# Shaping an antibody interface with a RelE/ParE family toxin

The target was a RelE/ParE family toxin from a type II toxin-antitoxin system of Oxalobacteraceae. The site spanned an acidic helical segment, nearby strands, and a helix rich in arginine and leucine leading into the C-terminal tail.

Target sequence: MNIIWTNAARDDVLEIRAYLKRYQSPAFVKKVTEQIRDEAGSLKDWPSKGTYVPELEELQLDQYRELLAGQHRIIFERASEAFYIHIVCHTSRDLEALLRRRLLADA

Starting antibody Fv: VH: QVQLQQSGPRLVRPSQTLSLTCAISGDSVSSSGVIWSWIRQSPSRGLEWLGRTMYGKKWINDYAVSVKSRITVNPDTSRNQFTLQLNSVTPEDTALYYCARKSLRLYPPEGSRSYWGQGTLVTVSS VL: QSALTQPASVSGSPGQSITISCTGTSSNIGDSAVISWYQQHPDKAPKVLLYEVSNRPSGVSSRFSGSKSGNTASLTISGLQAEDQADYHCSSLADNGPLVFGGGTKLTVL

Computed backbone of the complex, before any changes:
């Protein structure tokens, strides 16, 4: 079962790394990055992992699940024999606003 | 295949209520993960999103700030359609009105992400 | 008035490449805004041509490509064909802003 990182999710990780580099050691930045990649990678061994995304409960979009990697949420879905990583954000971020951008950008 | 068929009056007097209907075939108005919207187009204002409805745990509506005090979008599951009501119209509301369907899938999309009705030109004039 | 600025018209010959611009501000196109493009033939509804700046829905030719730099998004049509003659619209959704559209661009294929 392949794990596919969307361009948006890759950009999310790059943003997180850039933020952490301003305030944290290189070792800490590497640790956080590895935590995120290792947690997403665990779907290969544990394809039933993940819980519902609370911010999507009212919409009943049950295809989306999340994982927790330290202080970061990883939003993904299973589609067509692959896992697609869509969003990575810090637990303090407004995920509802981020989902609005990702789901509602076009008419 | 999903298709949207619009109906409604083409002439509405100022201060009256504009009412349009969008009939759905090939899908259900209560389908999970689908947004039903109204958009209008005029030469002076271009395209303008007006509002939407979707069925989640309950019906969820969202309206553009510019019309929020005057607009209602109503789903009708028994007729498999949704309607636009725009109260207290003025000549500024003259436009080509479209209904549209959009899927909330992120990746990969199957076919077109949205389907639009054929459009209804509504003139608001005395 | 449209929140996003597009040229009123552009033209090209079959086989050429053309680019249509969509310019806004840092708040409505800038770093975090997502951009979509729509194609509209005469007497037809718009269709989504590109979403999230550069992504093509299934069935959209690879001749259509999109990019964003600074406060300007661009739609490029390569290998121009007669069937590309249409109106083209852009839209943007910024973090806390409404969905806004450009005024549209009429493409003429000569």
């Amino acid at each position: 079962m392949n794990i596919i990182w969307t361009n948006a999710a890759r950009d999310d990780v790059l943003e997180i790394r850039a933020y952490l580099k301003r305030y944290q050691s290189p070792a800490f930045v590497k640790k956080v990055t590895e935590q995120i990649r290792d947690e997403a990678g665990s779907l290969k061994d544990w394809p039933s992992k993940g819980t519902y995304v609370p911010e999507l409960e009212e919409l009943q979009l049950d295809q989306y699940r999340e994982l927790l990697a330290g202080q970061h949420r990883i939003i993904f879905e299973r589609a067509s024999e692959a896992f697609y990583i869509h969003i990575v954000c810090h637990t303090s971020r407004d995920l509802e606003a981020l989902l609005r951008r990702r789901l509602l950008a076009d008419a | 295949q999903v298709q949207l068929q619009q109906s409604g009056p083409r002439l509405v007097r100022p201060s009256q209520t504009l009412s349009l209907t969008c009939a759905i075939s090939g899908d259900s108005v209560s389908s999970s993960g689908v947004i039903w919207s109204w958009i209008r187009q005029s030469p002076s204002r271009g395209l303008e999103w007006l509002g939407r409805t979707m069925y989640g745990k309950k019906w969820i509506n969202d309206y553009a700030v510019s019309v929020k005090s005057r607009i209602t979008v109503n789903p009708d599951t028994s007729r498999n359609q949704f309607t636009l009501q725009l109260n207290s119209v003025t000549p500024e509301d003259t436009a080509l009105y479209y209904c549209a369907r959009k899927s909330l899938r992120l990746y990969p999309p199957e076919g077109s992400r949205s389907y639009w009705g054929q459009g209804t030109l509504v003139t608001v004039s005395s | 008035q449209s929140a996003l600025t597009q040229p009123a018209s552009v033209s090209g010959s079959p086989g050429q490449s053309i680019t249509i611009s969509c310019t806004g501000t840092s708040s409505n196109i800038g770093d975090s805004a997502v951009i979509s493009w729509y194609q509209q033939h005469p007497d037809k509804a718009p269709k989504v041509l590109l979403y999230e700046v550069s992504n093509r829905p299934s069935g959209v030719s690879s001749r259509f490509s999109g990019s964003k730099s600074g406060n300007t998004a661009s739609l490029t049509i390569s290998g121009l064909q007669a069937e590309d003659q249409a109106d083209y619209h852009c839209s943007s959704l910024a973090d806390n802003g409404p969905l806004v559209f450009g005024g549209g661009t009429k493409l003429t294929v000569l």

HC and LC mark the antibody's heavy and light chains, each numbered sequentially; residues without either label belong to the target. All structures and changes in binding came from a computer model's assessment of each interface, not from measurement. Each design made one swap in the reference, the best design up to that point.

## The rim of the site

The first design carried HC K58H, in CDR-H2, where the lysine had no consistent partner on the target. Predicted binding was essentially unchanged, and the swap was not kept. The histidine formed a hydrogen bond to Glu58, which apparently added little.

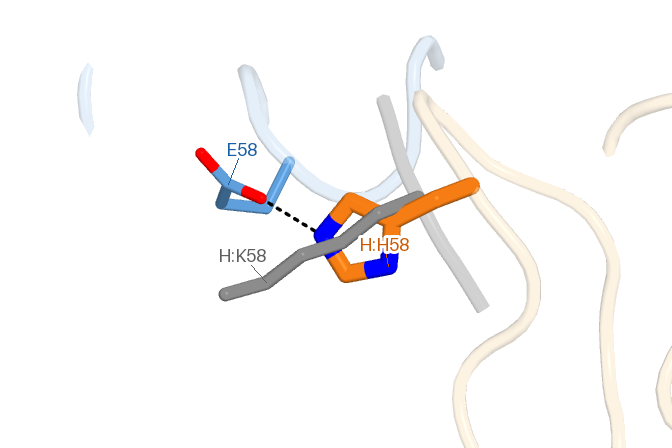
HC K58H beside target Glu58, with the old side chain in gray, the new one in orange and the target in blue. Here and below, any dashes link polar atoms that lie close in one sampled model; a bond that most other predictions lack is treated as absent in the text.

LC S32D replaced a CDR-L1 serine that grazed Arg101. This design was a better predicted binder and became the reference. The aspartate only brushed Arg93 and Arg101, but its negative charge probably suited this basic patch. Contacts also shifted elsewhere, including a new hydrogen bond from LC Ser91 to the Ala105 backbone.

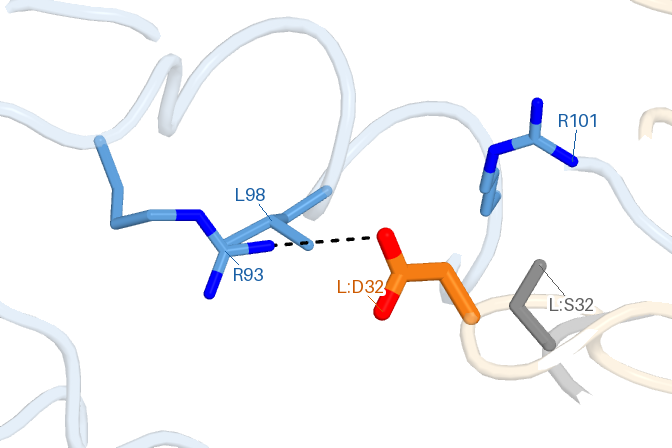
LC S32D with target Arg93, Leu98 and Arg101.

In CDR-H1, HC G33L added a side chain where glycine had lightly touched Leu61. The modelled interaction got much weaker. Although the leucine packed against Leu61 and Gln63, HC Lys57 lost contacts with Glu58 and Gln60, and HC Leu106 left Arg102. The added bulk may have displaced neighboring loops, and the glycine was retained.

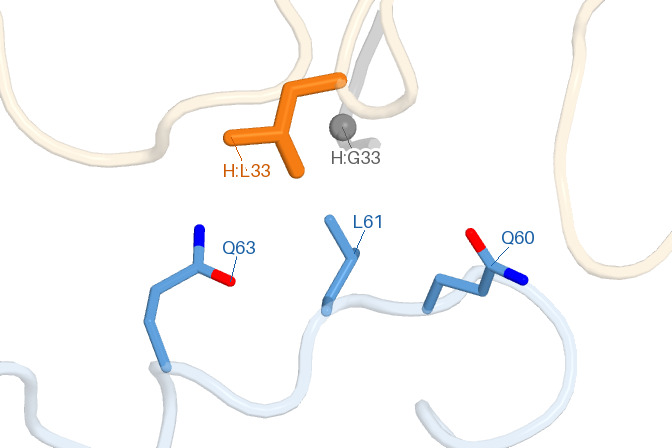
HC G33L with target Gln60, Leu61 and Gln63.

LC N55S shortened a CDR-L2 asparagine that just reached Asn7. The swap was computed to be neutral and was set aside. Serine made the same glancing contact, suggesting that little depended on either polar side chain.

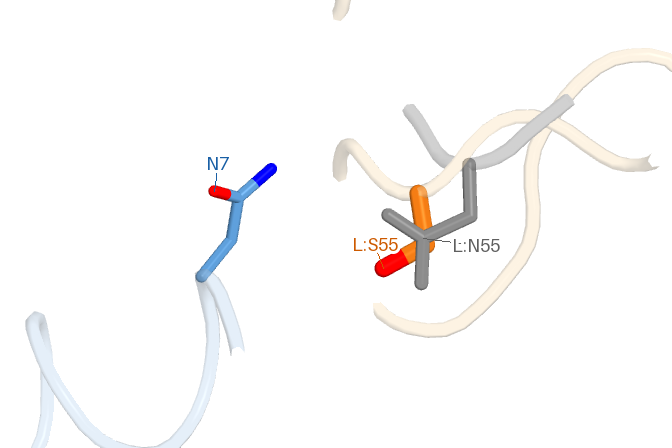
LC N55S with target Asn7.

## The C-terminal tail and adjoining helix

HC I35L exchanged a CDR-H1 isoleucine, in faint contact with Leu104, for its isomer. Predicted binding was weaker, so the isoleucine stayed. Leucine touched Leu104 just as faintly, but HC Lys102 lost contacts with Leu103 and Ala107, and HC Arg113 lost its salt bridge to Asp106. Moving the side-chain branch may have disturbed the seating of CDR-H3.

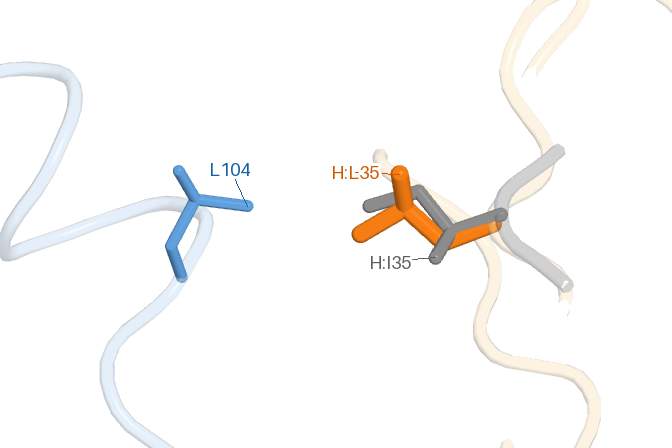
HC I35L with target Leu104.

Within CDR-H3, HC S112Y replaced a serine that made no lasting target contact. The design was predicted to bind more tightly and became the reference. Tyrosine packed against Asp106 and hydrogen-bonded to it, probably because its ring spanned a gap that serine could not. Elsewhere, HC Ile39, HC Leu104 and HC Leu106 gained nonpolar contacts, while the losses included the salt bridge from HC Arg113 to Asp106.

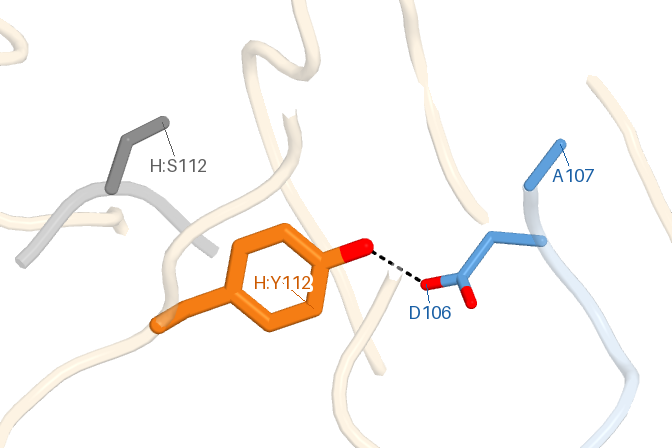
HC S112Y with target Asp106 and Ala107, the old binder superimposed on the new pose.

LC G97E placed an acid in CDR-L3, where glycine had skimmed Arg100. The modelled interaction remained about as strong, and the reference stood. Glutamate found no stable partner, illustrating that a nearby opposite charge does not guarantee a salt bridge.

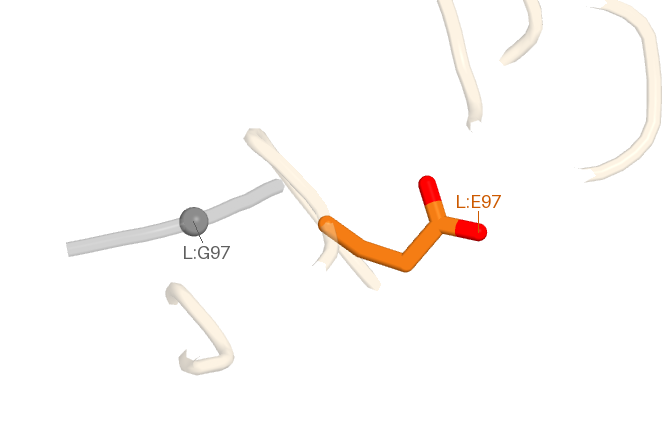
LC G97E, with no target residue close enough to be drawn.

HC K102T removed a CDR-H3 lysine that formed a salt bridge with Asp106, hydrogen-bonded to the Leu103 backbone and lay against Asp106 and Ala107. The result was a far poorer predicted binder and was discarded. Threonine made only a hydrogen bond to the Ala107 backbone, and HC Leu106 lost its hold on Tyr64. New contacts elsewhere apparently could not replace the lysine's reach and charge.

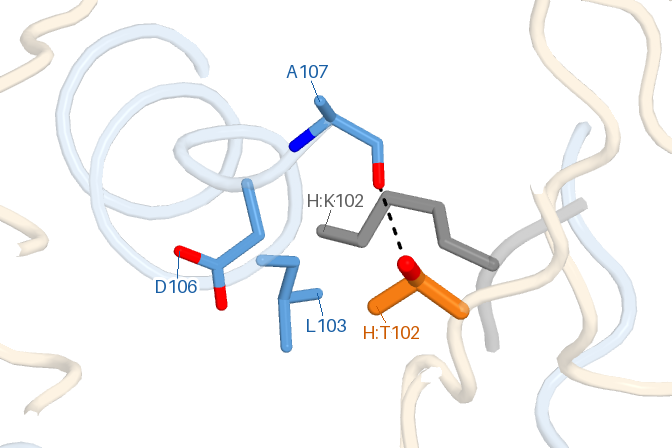
HC K102T with target Leu103, Asp106 and Ala107.

LC S36D changed a CDR-L1 serine that rested against Asp106 and hydrogen-bonded to it. The swap was computed to be strongly unfavorable and was dropped. No reliable pose emerged, so new contacts could not be assigned, but repulsion between the two aspartates was a plausible cause.

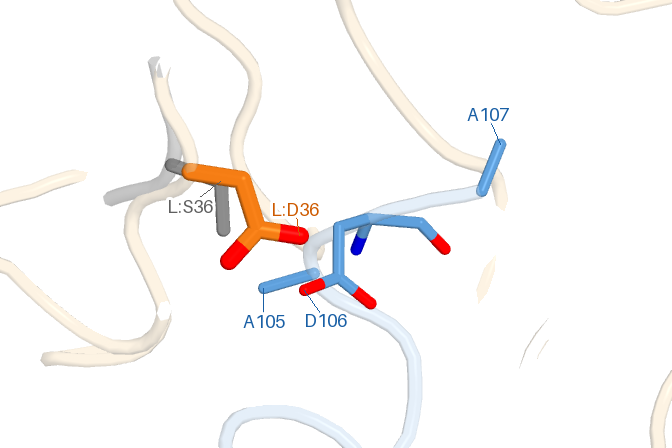
LC S36D superimposed on the reference pose, with target Ala105, Asp106 and Ala107.

HC K102V put valine in place of the lysine that paired with Asp106. Predicted binding was far weaker, and the lysine stayed. The complex could not be modelled with confidence. Valine, like threonine, is short, branched and uncharged, so both results suggested a need for a long, positive side chain.

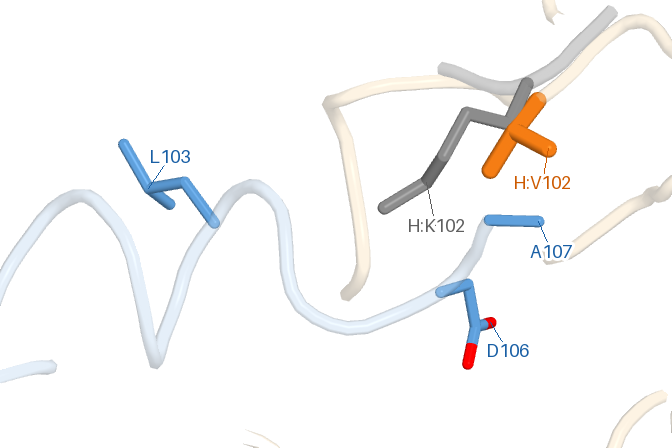
HC K102V with target Leu103, Asp106 and Ala107.

HC R52I replaced a CDR-H2 arginine that packed against Leu104 while lying near the like charge of Arg100. This design was predicted to bind much more weakly and was not kept. Isoleucine made no consistent target contact, and HC Lys102 and HC Ser114 lost contacts with Ala107. The arginine's long reach and packing seemingly outweighed any repulsion.

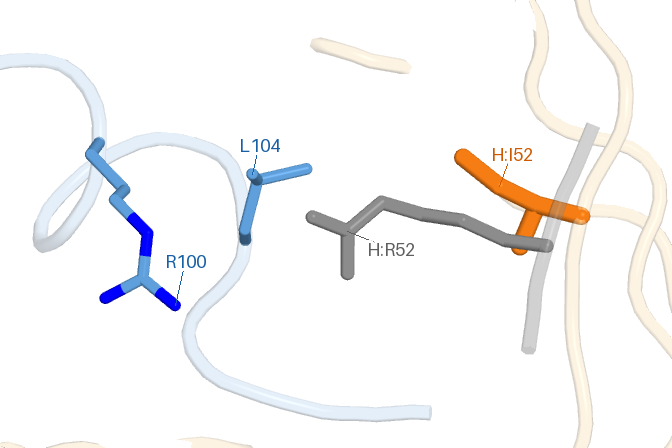
HC R52I with target Arg100 and Leu104.

LC S36E substituted glutamate for the CDR-L1 serine hydrogen-bonded to Asp106. The modelled interaction became far weaker, leaving the reference unchanged. As with aspartate, the pose was too uncertain to interpret. Either acid would probably have pressed extra bulk and negative charge against Asp106.

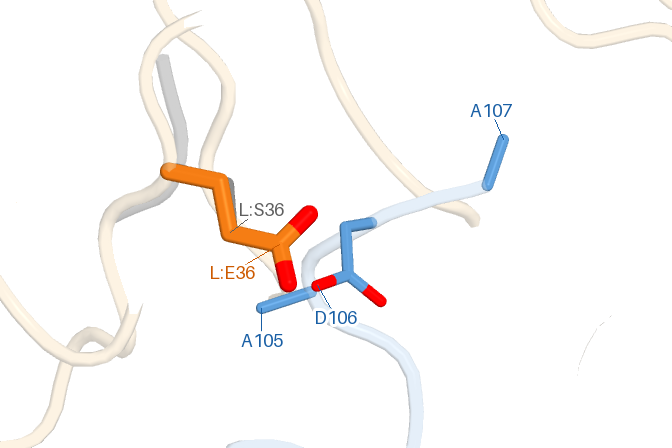
LC S36E superimposed on the reference pose, with target Ala105, Asp106 and Ala107.

## The strands and neighboring loops

HC Y107G removed a CDR-H3 ring that leaned on Thr6. Predicted binding was stronger, and this design became the reference. Glycine only grazed Thr6, His86 and Arg102. At Asp106, LC Tyr38 gained packing while LC Ser36 lost its hydrogen bond, and LC Asp32 lost a salt bridge to Arg93. These contacts did not readily explain the gain; the loop may have settled more easily with glycine.

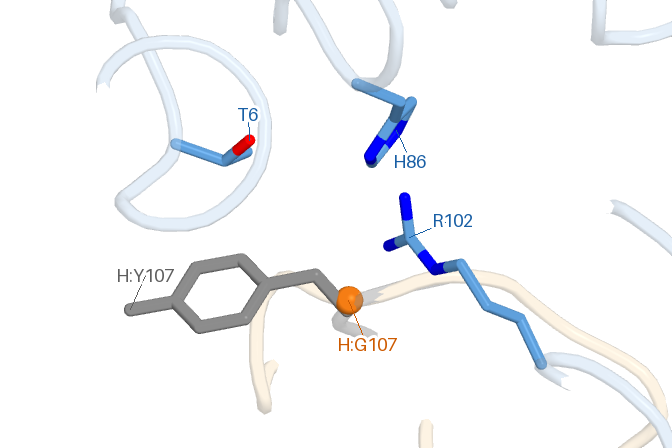
HC Y107G with target Thr6, His86 and Arg102.

HC S32T added a methyl group to a CDR-H1 serine that by then had no steady partner. Predicted binding hardly moved, and the serine was retained. Threonine brushed Gln60 and LC Asp32 gained a salt bridge to Arg101, with no evident net benefit.

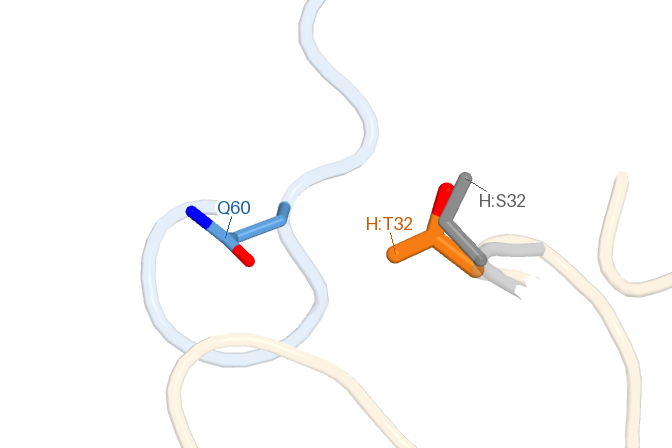
HC S32T with target Gln60.

## The interface as a whole

The best design combined LC S32D, HC S112Y and HC Y107G. It was a far better predicted binder than the starting antibody, and its interface was modelled with confidence.

Final sequence: VH: QVQLQQSGPRLVRPSQTLSLTCAISGDSVSSSGVIWSWIRQSPSRGLEWLGRTMYGKKWINDYAVSVKSRITVNPDTSRNQFTLQLNSVTPEDTALYYCARKSLRLGPPEGYRSYWGQGTLVTVSS VL: QSALTQPASVSGSPGQSITISCTGTSSNIGDDAVISWYQQHPDKAPKVLLYEVSNRPSGVSSRFSGSKSGNTASLTISGLQAEDQADYHCSSLADNGPLVFGGGTKLTVL

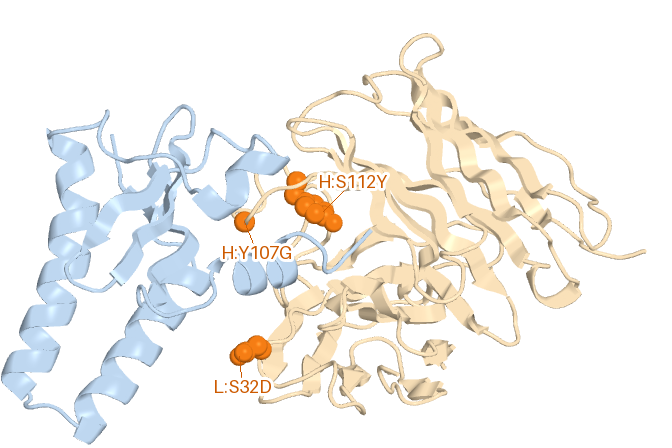
The final complex, with the target in pale blue, the binder in pale orange and the side chains that differ from the start as orange spheres.

Above all, the predictions favored enclosing the target's tail. Asp106 was best served by a long, positive side chain at HC 102, a hydrogen-bonding aromatic at HC 112 and a small, neutral residue at LC 36. HC Arg52 covered Leu104, while HC Trp116, LC Tyr38 and LC Leu99 surrounded Ala107.

Beyond the tail, the predictions favored an acid at LC 32, near the basic helix, and glycine over tyrosine at HC 107. HC Leu104 and HC Leu106 supplied nonpolar packing against target leucines, and HC Lys57 paired with Glu57, although none of these three was varied.

The changes computed to be unfavorable were acids at LC 36, shorter uncharged residues at HC 102 or HC 52, and leucine in place of HC Gly33 or HC Ile35. An added contact alone did not ensure stronger predicted binding.